# Changes to a minibinder against a phage tail protein

The target was a phage tail protein.

Target sequence: MSFSINRTVSVLRTTDTGIPLSPESEDISLTFKVSGLTISEAGNMAVVMVSADAGATYQFFENANIADPSVTSLEGAEKYIRTTSKYQ

Starting binder: SEKRLLKDPNITLQEFIAVIASVFGEPRPTPEQIERIERLYRRYQEERRRNPGEDFPPRDMVLFIGPDGLPDEIRFERPPQ

Computed backbone of the complex, before any changes:
């Protein structure tokens, strides 16, 4: 399960010898999914993964706090985080 | 009602599998998932045996829910001093 948002990002570029080039701004589609959830009395936390290649590869994005203790599923966690301002 | 079975010190492996499957919405776990839940059960019962006479499960129990939506790790955290 996943969701996508569009973002304007700075693209850092280098030559194949590692020399930095000027950054460029691009609009890209970022796809997010929740791959894990920690459930405890101290609070719940979602492991959020991000893809910049339409879900072909994912990397770690953040551990997101889930303030609603009734959220105990990956699907519920996804619905929770997509309503937060960071994911607008 | 099924969560109440977790407090029963005589909970069987099959009851534990049913509770985990019910709580996390997977009515037919695969054999691989069942094997993983069996490891959780052994860890759960080992911790209970190490803490006789205490309320169980403890409030500092942590469940890690993996990509298939089922718990794949259980931890009994004790804060370091």
């Amino acid at each position: 399960m996943s969701f996508s948002i569009n973002r304007t990002v700075s693209v850092l570029r280098t030559t194949d010898t590692g020399i930095p080039l000027s950054p460029e701004s691009e609009d890209i589609s970022l796809t997010f999914k929740v791959s894990g959830l920690t459930i405890s009395e101290a609070g719940n936390m979602a492991v959020v993964m991000v893809s910049a290649d339409a879900g072909a590869t994912y990397q770690f994005f953040e551990n997101a706090n889930i303030a609603d203790p009734s959220v105990t599923s990956l699907e519920g966690a996804e619905k929770y985080i997509r309503t937060t301002s960071k994911y607008q | 009602s099924e969560k109440r079975l977790l407090k029963d010190p005589n909970i069987t492996l099959q009851e534990f599998i049913a509770v985990i499957a019910s709580v996390f919405g997977e009515p037919r776990p695969t054999p691989e998932q069942i094997e993983r839940i069996e490891r959780l059960y052994r860890r759960y019962q080992e911790e209970r045996r190490r803490n006789p006479g205490e309320d169980f499960p403890p409030r500092d129990m942590v469940l890690f829910i993996g990509p298939d939506g089922l718990p794949d790790e259980i931890r009994f955290e004790r804060p370091p001093q």

Every verdict on binding here comes from a prediction of the interface, so structures and outcomes alike are computed, not measured.

## 1. R59→A + V62→N + I65→D

R59→A + V62→N + I65→D in the binder was expected to lower affinity sharply. In the starting design, loop residue R59 lay against target E41. On the binder's first strand, V62 rested on target T38 and S40, while I65 made a backbone hydrogen bond with target L37 and nestled against L37, I39 and L74. The variant had no reliable placement and was dropped. Putting a charged aspartate among those hydrophobic side chains was a likely cost, although the three changes could not be separated.

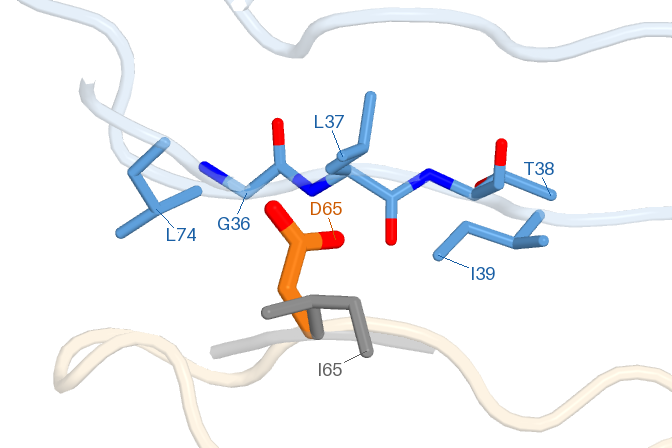
I65→D overlaid on the earlier pose, with the old side chain gray, the new one orange, and target G36, L37, T38, I39 and L74 blue. Each close-up shows one of several predicted models, with close polar atoms joined by dashes; the description keeps to bonds found in a majority of the models.

## 2. I65→M

Compared with the working design, still the starting sequence, I65→M was predicted to reduce affinity greatly. Methionine kept this strand position hydrophobic, yet no dependable complex emerged. Isoleucine is branched close to the backbone and favors strands, so the longer, more flexible methionine may have been a poor fit for target L37, I39 and L74.

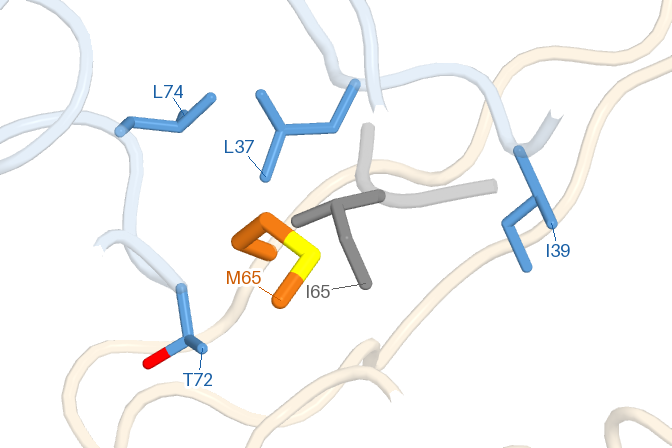
I65→M beside target L37, I39, T72 and L74.

## 3. I65→S

The modelled interaction between the target and the I65→S variant suffered badly, and the binder's position became uncertain. Small, polar serine has little surface to offer target L37, I39 and L74. Its backbone could in principle still pair with L37, which suggested that the pairing needed support from the side chain. I65 stayed.

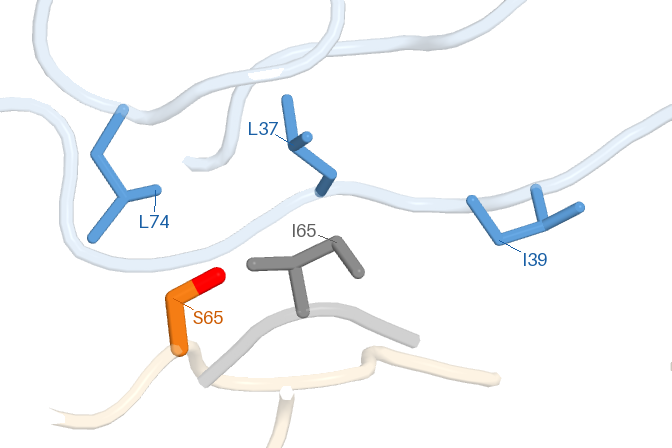
I65→S with target L37, I39 and L74.

## 4. R59→E + L63→Y + I65→V

With R59→E + L63→Y + I65→V, recognition of the target was predicted to deteriorate severely. Binder L63 had met target I39 through both a backbone hydrogen bond and side-chain packing. Tyrosine added bulk there, while valine shortened the nearby I65 by one carbon. Either could have loosened the strand, but with no trustworthy pose and a simultaneous charge reversal at 59, the cause remained open. The set was discarded.

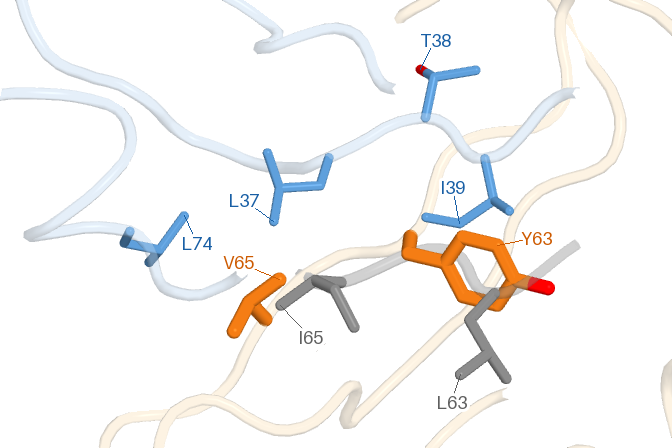
I65→V and L63→Y near target L37, T38, I39 and L74.

## 5. F24→V + L63→F + P67→V

F24→V + L63→F + P67→V was expected to cost the binder much of its affinity. F24, in the binder's second helix, had only grazed target T72, and loop residue P67 had brushed target S35 and L74. L63 had the most substantial contact of the three, making an aromatic ring beside target I39 a reasonable suspect. The variant could not be placed well enough to check this and was not kept.

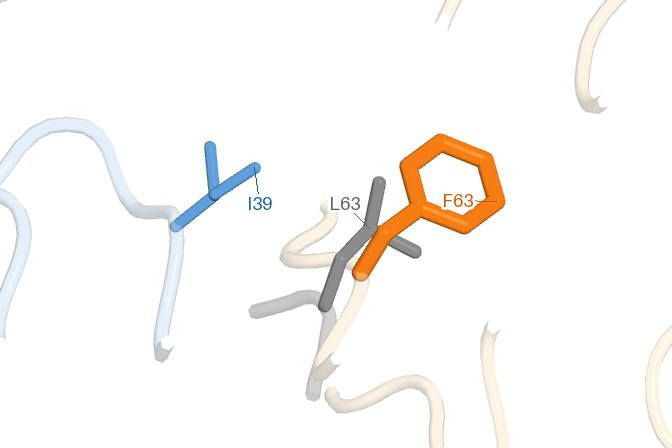
L63→F superimposed on the earlier pose, next to target I39.

## 6. F24→W + I65→L + P67→W

Relative to the working design, F24→W + I65→L + P67→W was predicted to reduce affinity steeply. Two large tryptophans replaced residues at the fringe of the interface, and leucine moved the branch point of the side chain facing target L37, I39 and L74. No convincing arrangement resulted. Crowding or altered strand packing could have been responsible, so this did not settle whether leucine alone was tolerable.

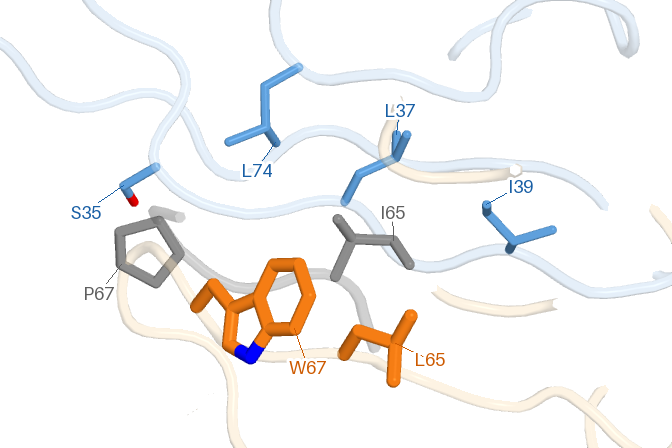
I65→L and P67→W on the earlier pose, with target S35, L37, I39 and L74.

## 7. S22→A + L63→Q + P67→D

The computed interaction between the target and the S22→A + L63→Q + P67→D variant suffered heavily, leaving no well-defined complex. Binder S22, in the second helix, had made no consistent contact, and P67 only a marginal one. Glutamine at 63 put a polar amide where leucine had covered target I39, which seemed the likeliest problem. The starting sequence remained the working design.

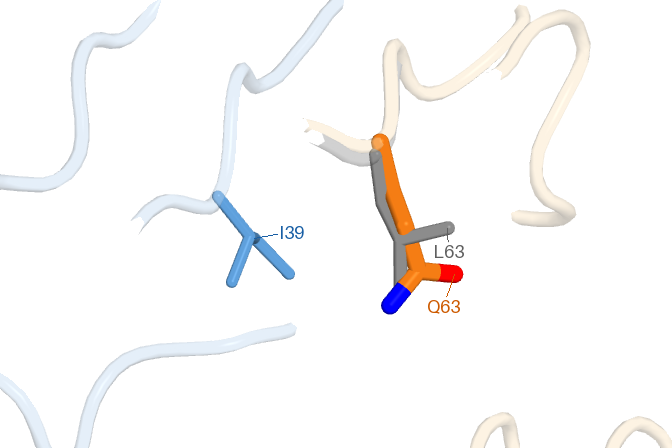
L63→Q overlaid on the earlier pose beside target I39.

## 8. R59→E

With R59→E alone, recognition of the target was predicted to improve. Arginine had leaned on target E41, whereas glutamate hardly reached it, and K3 in the binder's first helix formed a salt bridge with E41 instead. Binder F24 also gained a backbone hydrogen bond to target T72, and binder F64 shifted its packing from target T38 to L37.

Replacing a positive residue with a negative one near a glutamate looks unfavorable in isolation. Here it may have let the binder settle differently, with another residue supplying the positive charge. R59→E entered the working design.

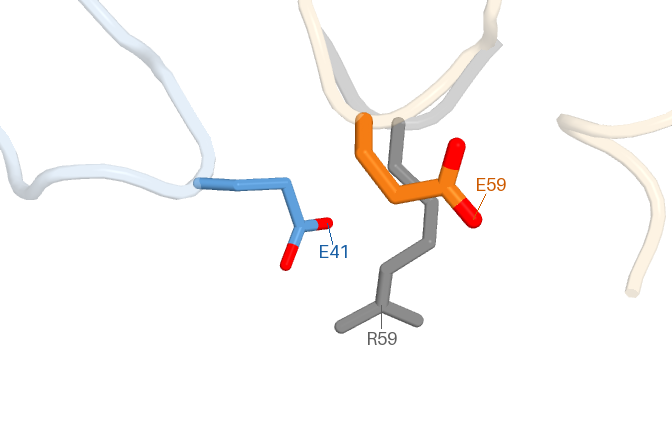
R59→E and target E41.

## 9. V62→H + L63→R + G66→H

V62→H + L63→R + G66→H was expected to lower affinity far below that of the new working design. Binder V62 had rested on target S40, L63 on target I39, and loop residue G66 had skimmed target S35 and L74. The variant found no credible pose and was set aside. Arginine plausibly clashed with the hydrophobic character of I39, and losing glycine may also have strained the loop.

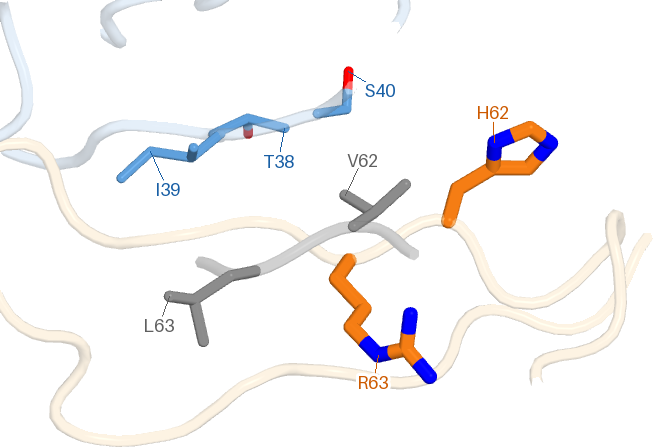
L63→R and V62→H on the earlier pose, with target T38, I39 and S40.

## 10. V23→L + F24→M + V62→S

Compared with the working design, V23→L + F24→M + V62→S was predicted to enhance affinity. In the binder's second helix, V23 had packed against target I39, while L23 only lightly touched I39 and T72. Binder M24 retained the backbone hydrogen bond to target T72, and S62 sat against target S40 as valine had.

A small polar residue may have suited the neighboring target serine, but the contacts did not clearly explain the gain, and no single change could take the credit. All three were carried forward alongside R59→E.

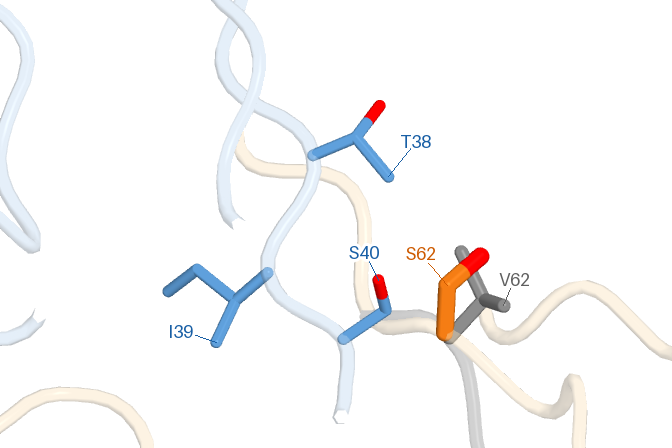
V62→S beside target T38, I39 and S40.

## 11. L63→F + G66→Y + P67→K

The predicted interaction between the target and the L63→F + G66→Y + P67→K variant suffered greatly, and its geometry was unresolved. Phenylalanine again replaced the leucine facing target I39. The loop near target S35 and L74 also lost both glycine and proline, whose unusual backbone preferences often shape turns. Either disturbance could have mattered, and none of these changes was retained.

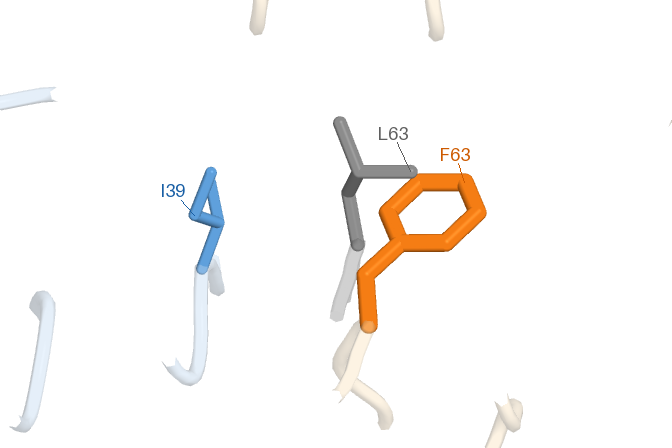
L63→F next to target I39.

## 12. M24→Q

With M24→Q, recognition of the target was predicted to deteriorate. Methionine had bonded to target T72 through its own backbone. Glutamine instead made a hydrogen bond to the backbone of T72, and binder L23 gained a backbone hydrogen bond to the same residue. However, the salt bridge between binder K3 and target E41 disappeared. The rearranged polar contacts apparently did not repay that loss, and M24 stayed.

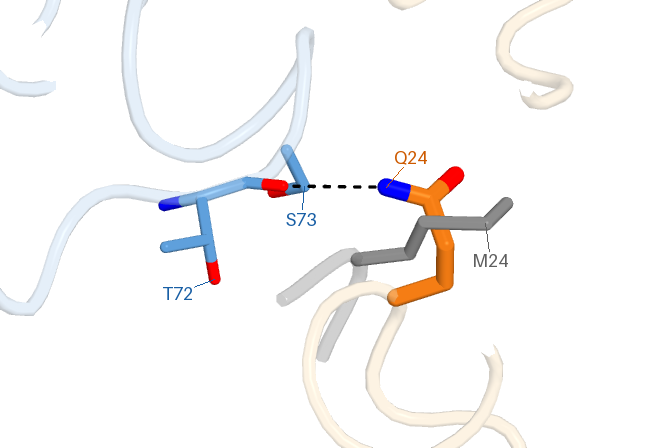
M24→Q with target T72 and S73, the old binder superimposed on the new pose.

## 13. I65→Q

I65→Q in the binder was expected to lower affinity drastically. The binder adopted a different pose, in which the backbone of Q65 paired with target S35 instead of L37. Contact with target L74 survived, but this position no longer packed against L37 or I39. A polar side chain probably could not hold the strand in its former alignment over that hydrophobic patch. The change was rejected.

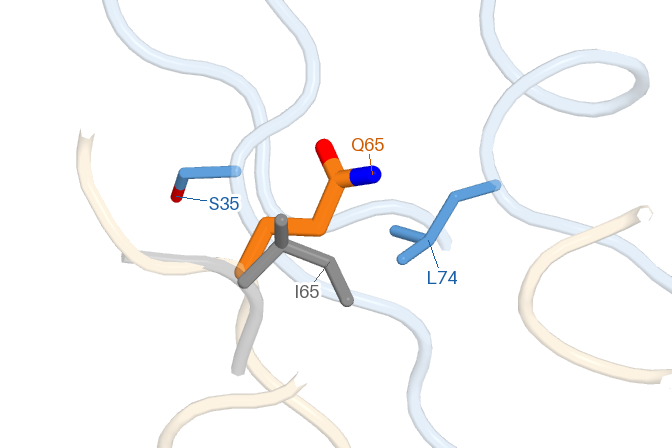
I65→Q with target S35 and L74, the old binder overlaid on the new pose.

## 14. P67→D

Against the working design, P67→D was predicted to roughly preserve affinity. Proline had made only glancing contact with target S35 and L74, whereas aspartate lay against S35 and formed a backbone-to-backbone hydrogen bond with it. Unlike proline, aspartate has a backbone NH to donate, though greater loop flexibility may have offset any benefit. The result also suggested that P67→D was not the main problem in variant 7. The working design kept P67.

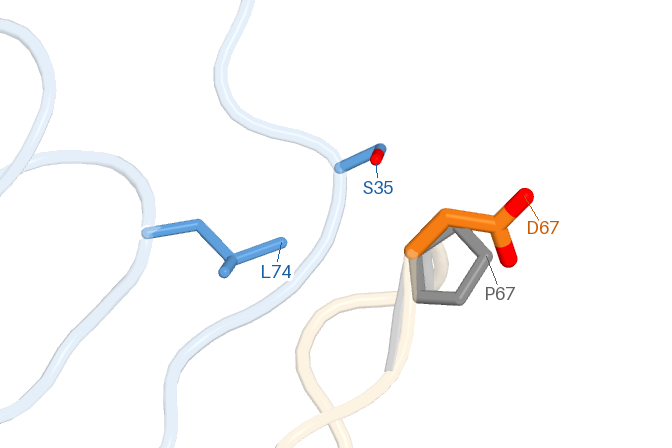
P67→D near target S35 and L74.

## 15. I65→Y

The modelled interaction between the target and the I65→Y variant suffered severely, with no reliable bound arrangement. Tyrosine has ample nonpolar surface, but its long, flat ring probably could not occupy the space isoleucine had filled among target L37, I39 and L74. Isoleucine was retained.

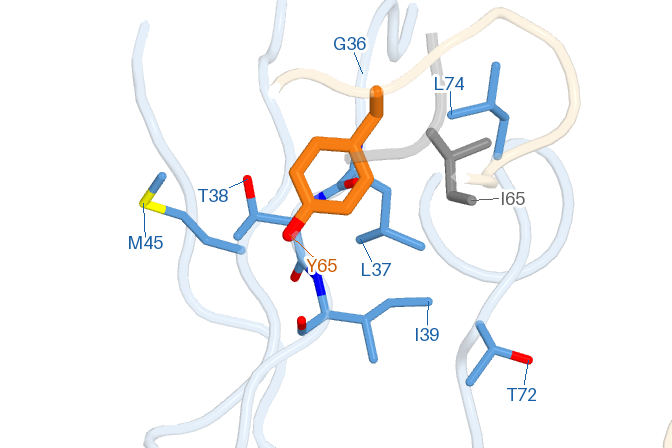
I65→Y on the earlier pose, among target residues including L37, I39, M45, T72 and L74.

## 16. Q45→E + F64→E + I65→Q

With Q45→E + F64→E + I65→Q, recognition of the target was predicted to deteriorate sharply. Q45, in the binder's third helix, had no persistent target contact, while F64 had lain across target G36 and L37. Two adjacent hydrophobic strand residues thus became polar or charged, and the binder could no longer be placed with confidence. Since I65→Q was already very damaging alone, this discarded variant said little about the other two changes.

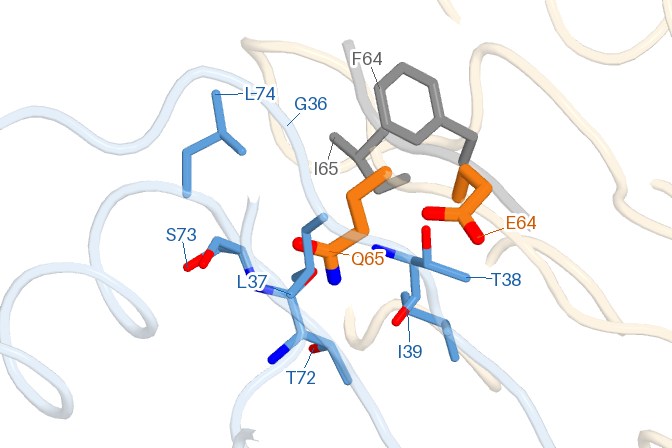
I65→Q and F64→E on the earlier pose, with target residues including G36, L37, I39 and L74.

## 17. K3→A + L23→I + I65→Q

K3→A + L23→I + I65→Q in the binder was expected to lower affinity by a wide margin. Alanine removed the charge that had paired with target E41, and isoleucine at 23 reshaped a residue only loosely touching target I39 and T72. No dependable pose remained. Again, I65→Q could have accounted for the loss by itself, so the value of K3 was not isolated. The working design was unchanged.

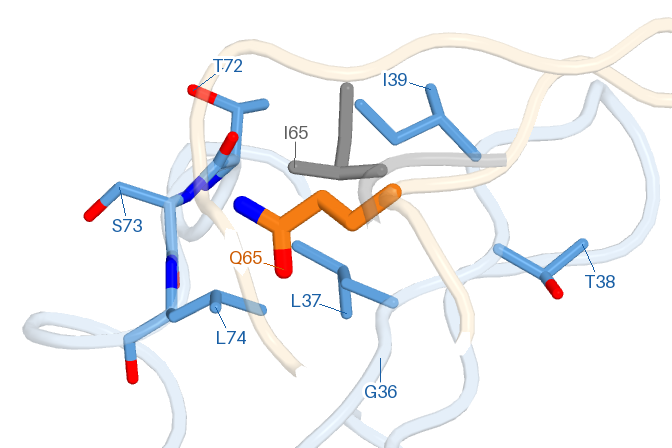
I65→Q overlaid on the earlier pose, near target residues including L37, I39, T72 and L74.

## 18. I65→H

Compared with the working design, I65→H was predicted to reduce affinity greatly, and the complex was poorly defined. Histidine's flat, polar ring presumably matched target L37, I39 and L74 badly, since those side chains offer no hydrogen-bond partners for its nitrogens. It was not adopted.

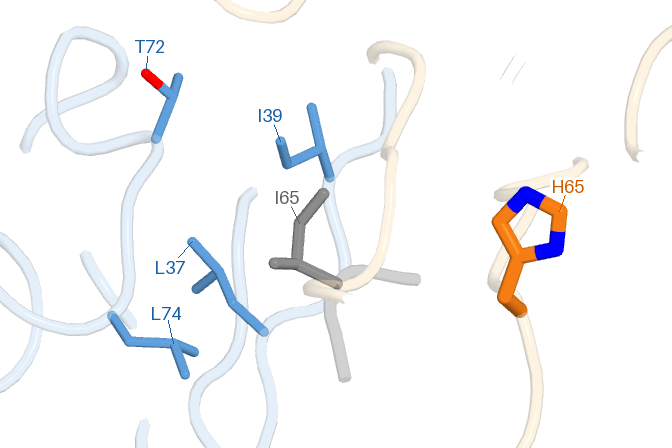
I65→H on the earlier pose, with target L37, I39, T72 and L74.

## 19. K3→R + L63→H + F64→W

The computed interaction between the target and the K3→R + L63→H + F64→W variant suffered heavily. The binder sat differently, with R3 against target I28 in place of lysine's salt bridge to E41. Neither H63 nor W64 kept a stable contact, whereas L63 had engaged target I39 and F64 had covered G36 and L37. Disruption of the strand may have driven the move, but the changes were not tested separately. All three were dropped.

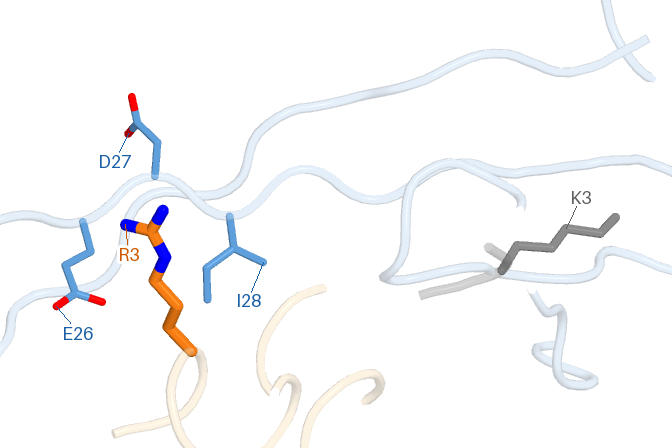
K3→R with target E26, D27 and I28, the old binder superimposed on the new pose.

## The final design and what the target wants

The best design overall was variant 10, carrying V23→L + F24→M + R59→E + V62→S. It was predicted to bind far better than the starting design, and its interface was modelled with confidence.

Final binder: SEKRLLKDPNITLQEFIAVIASLMGEPRPTPEQIERIERLYRRYQEERRRNPGEDFPPEDMSLFIGPDGLPDEIRFERPPQ

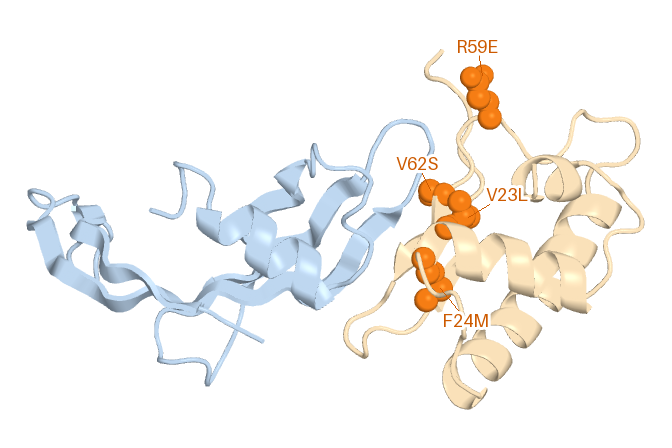
The whole final complex, with the target pale blue, the binder pale orange, and side chains that differ from the start as orange spheres.

The predictions favored a binder strand that paired its backbone with target L37 and I39 while covering the adjacent hydrophobic surface. The clearest preference was for isoleucine at binder position 65, against target L37, I39 and L74. Methionine, serine, glutamine, tyrosine and histidine each caused a large predicted loss alone. Binder L63 against target I39 and F64 over target G36 and L37 also looked worth preserving, although they were only ever replaced alongside other changes.

Around that strand, the favored design had glutamate at 59, with binder K3 supplying the positive partner for target E41. Methionine was preferred to glutamine at 24, near target T72. Leucine at 23 and a small serine at 62, beside target S40, were supported only as a set with M24, and position 67 accepted either proline or aspartate. Above all, the predictions argued against polar, charged or aromatic replacements at 63 and 65, and against gaining a peripheral hydrogen bond at the expense of the salt bridge to target E41.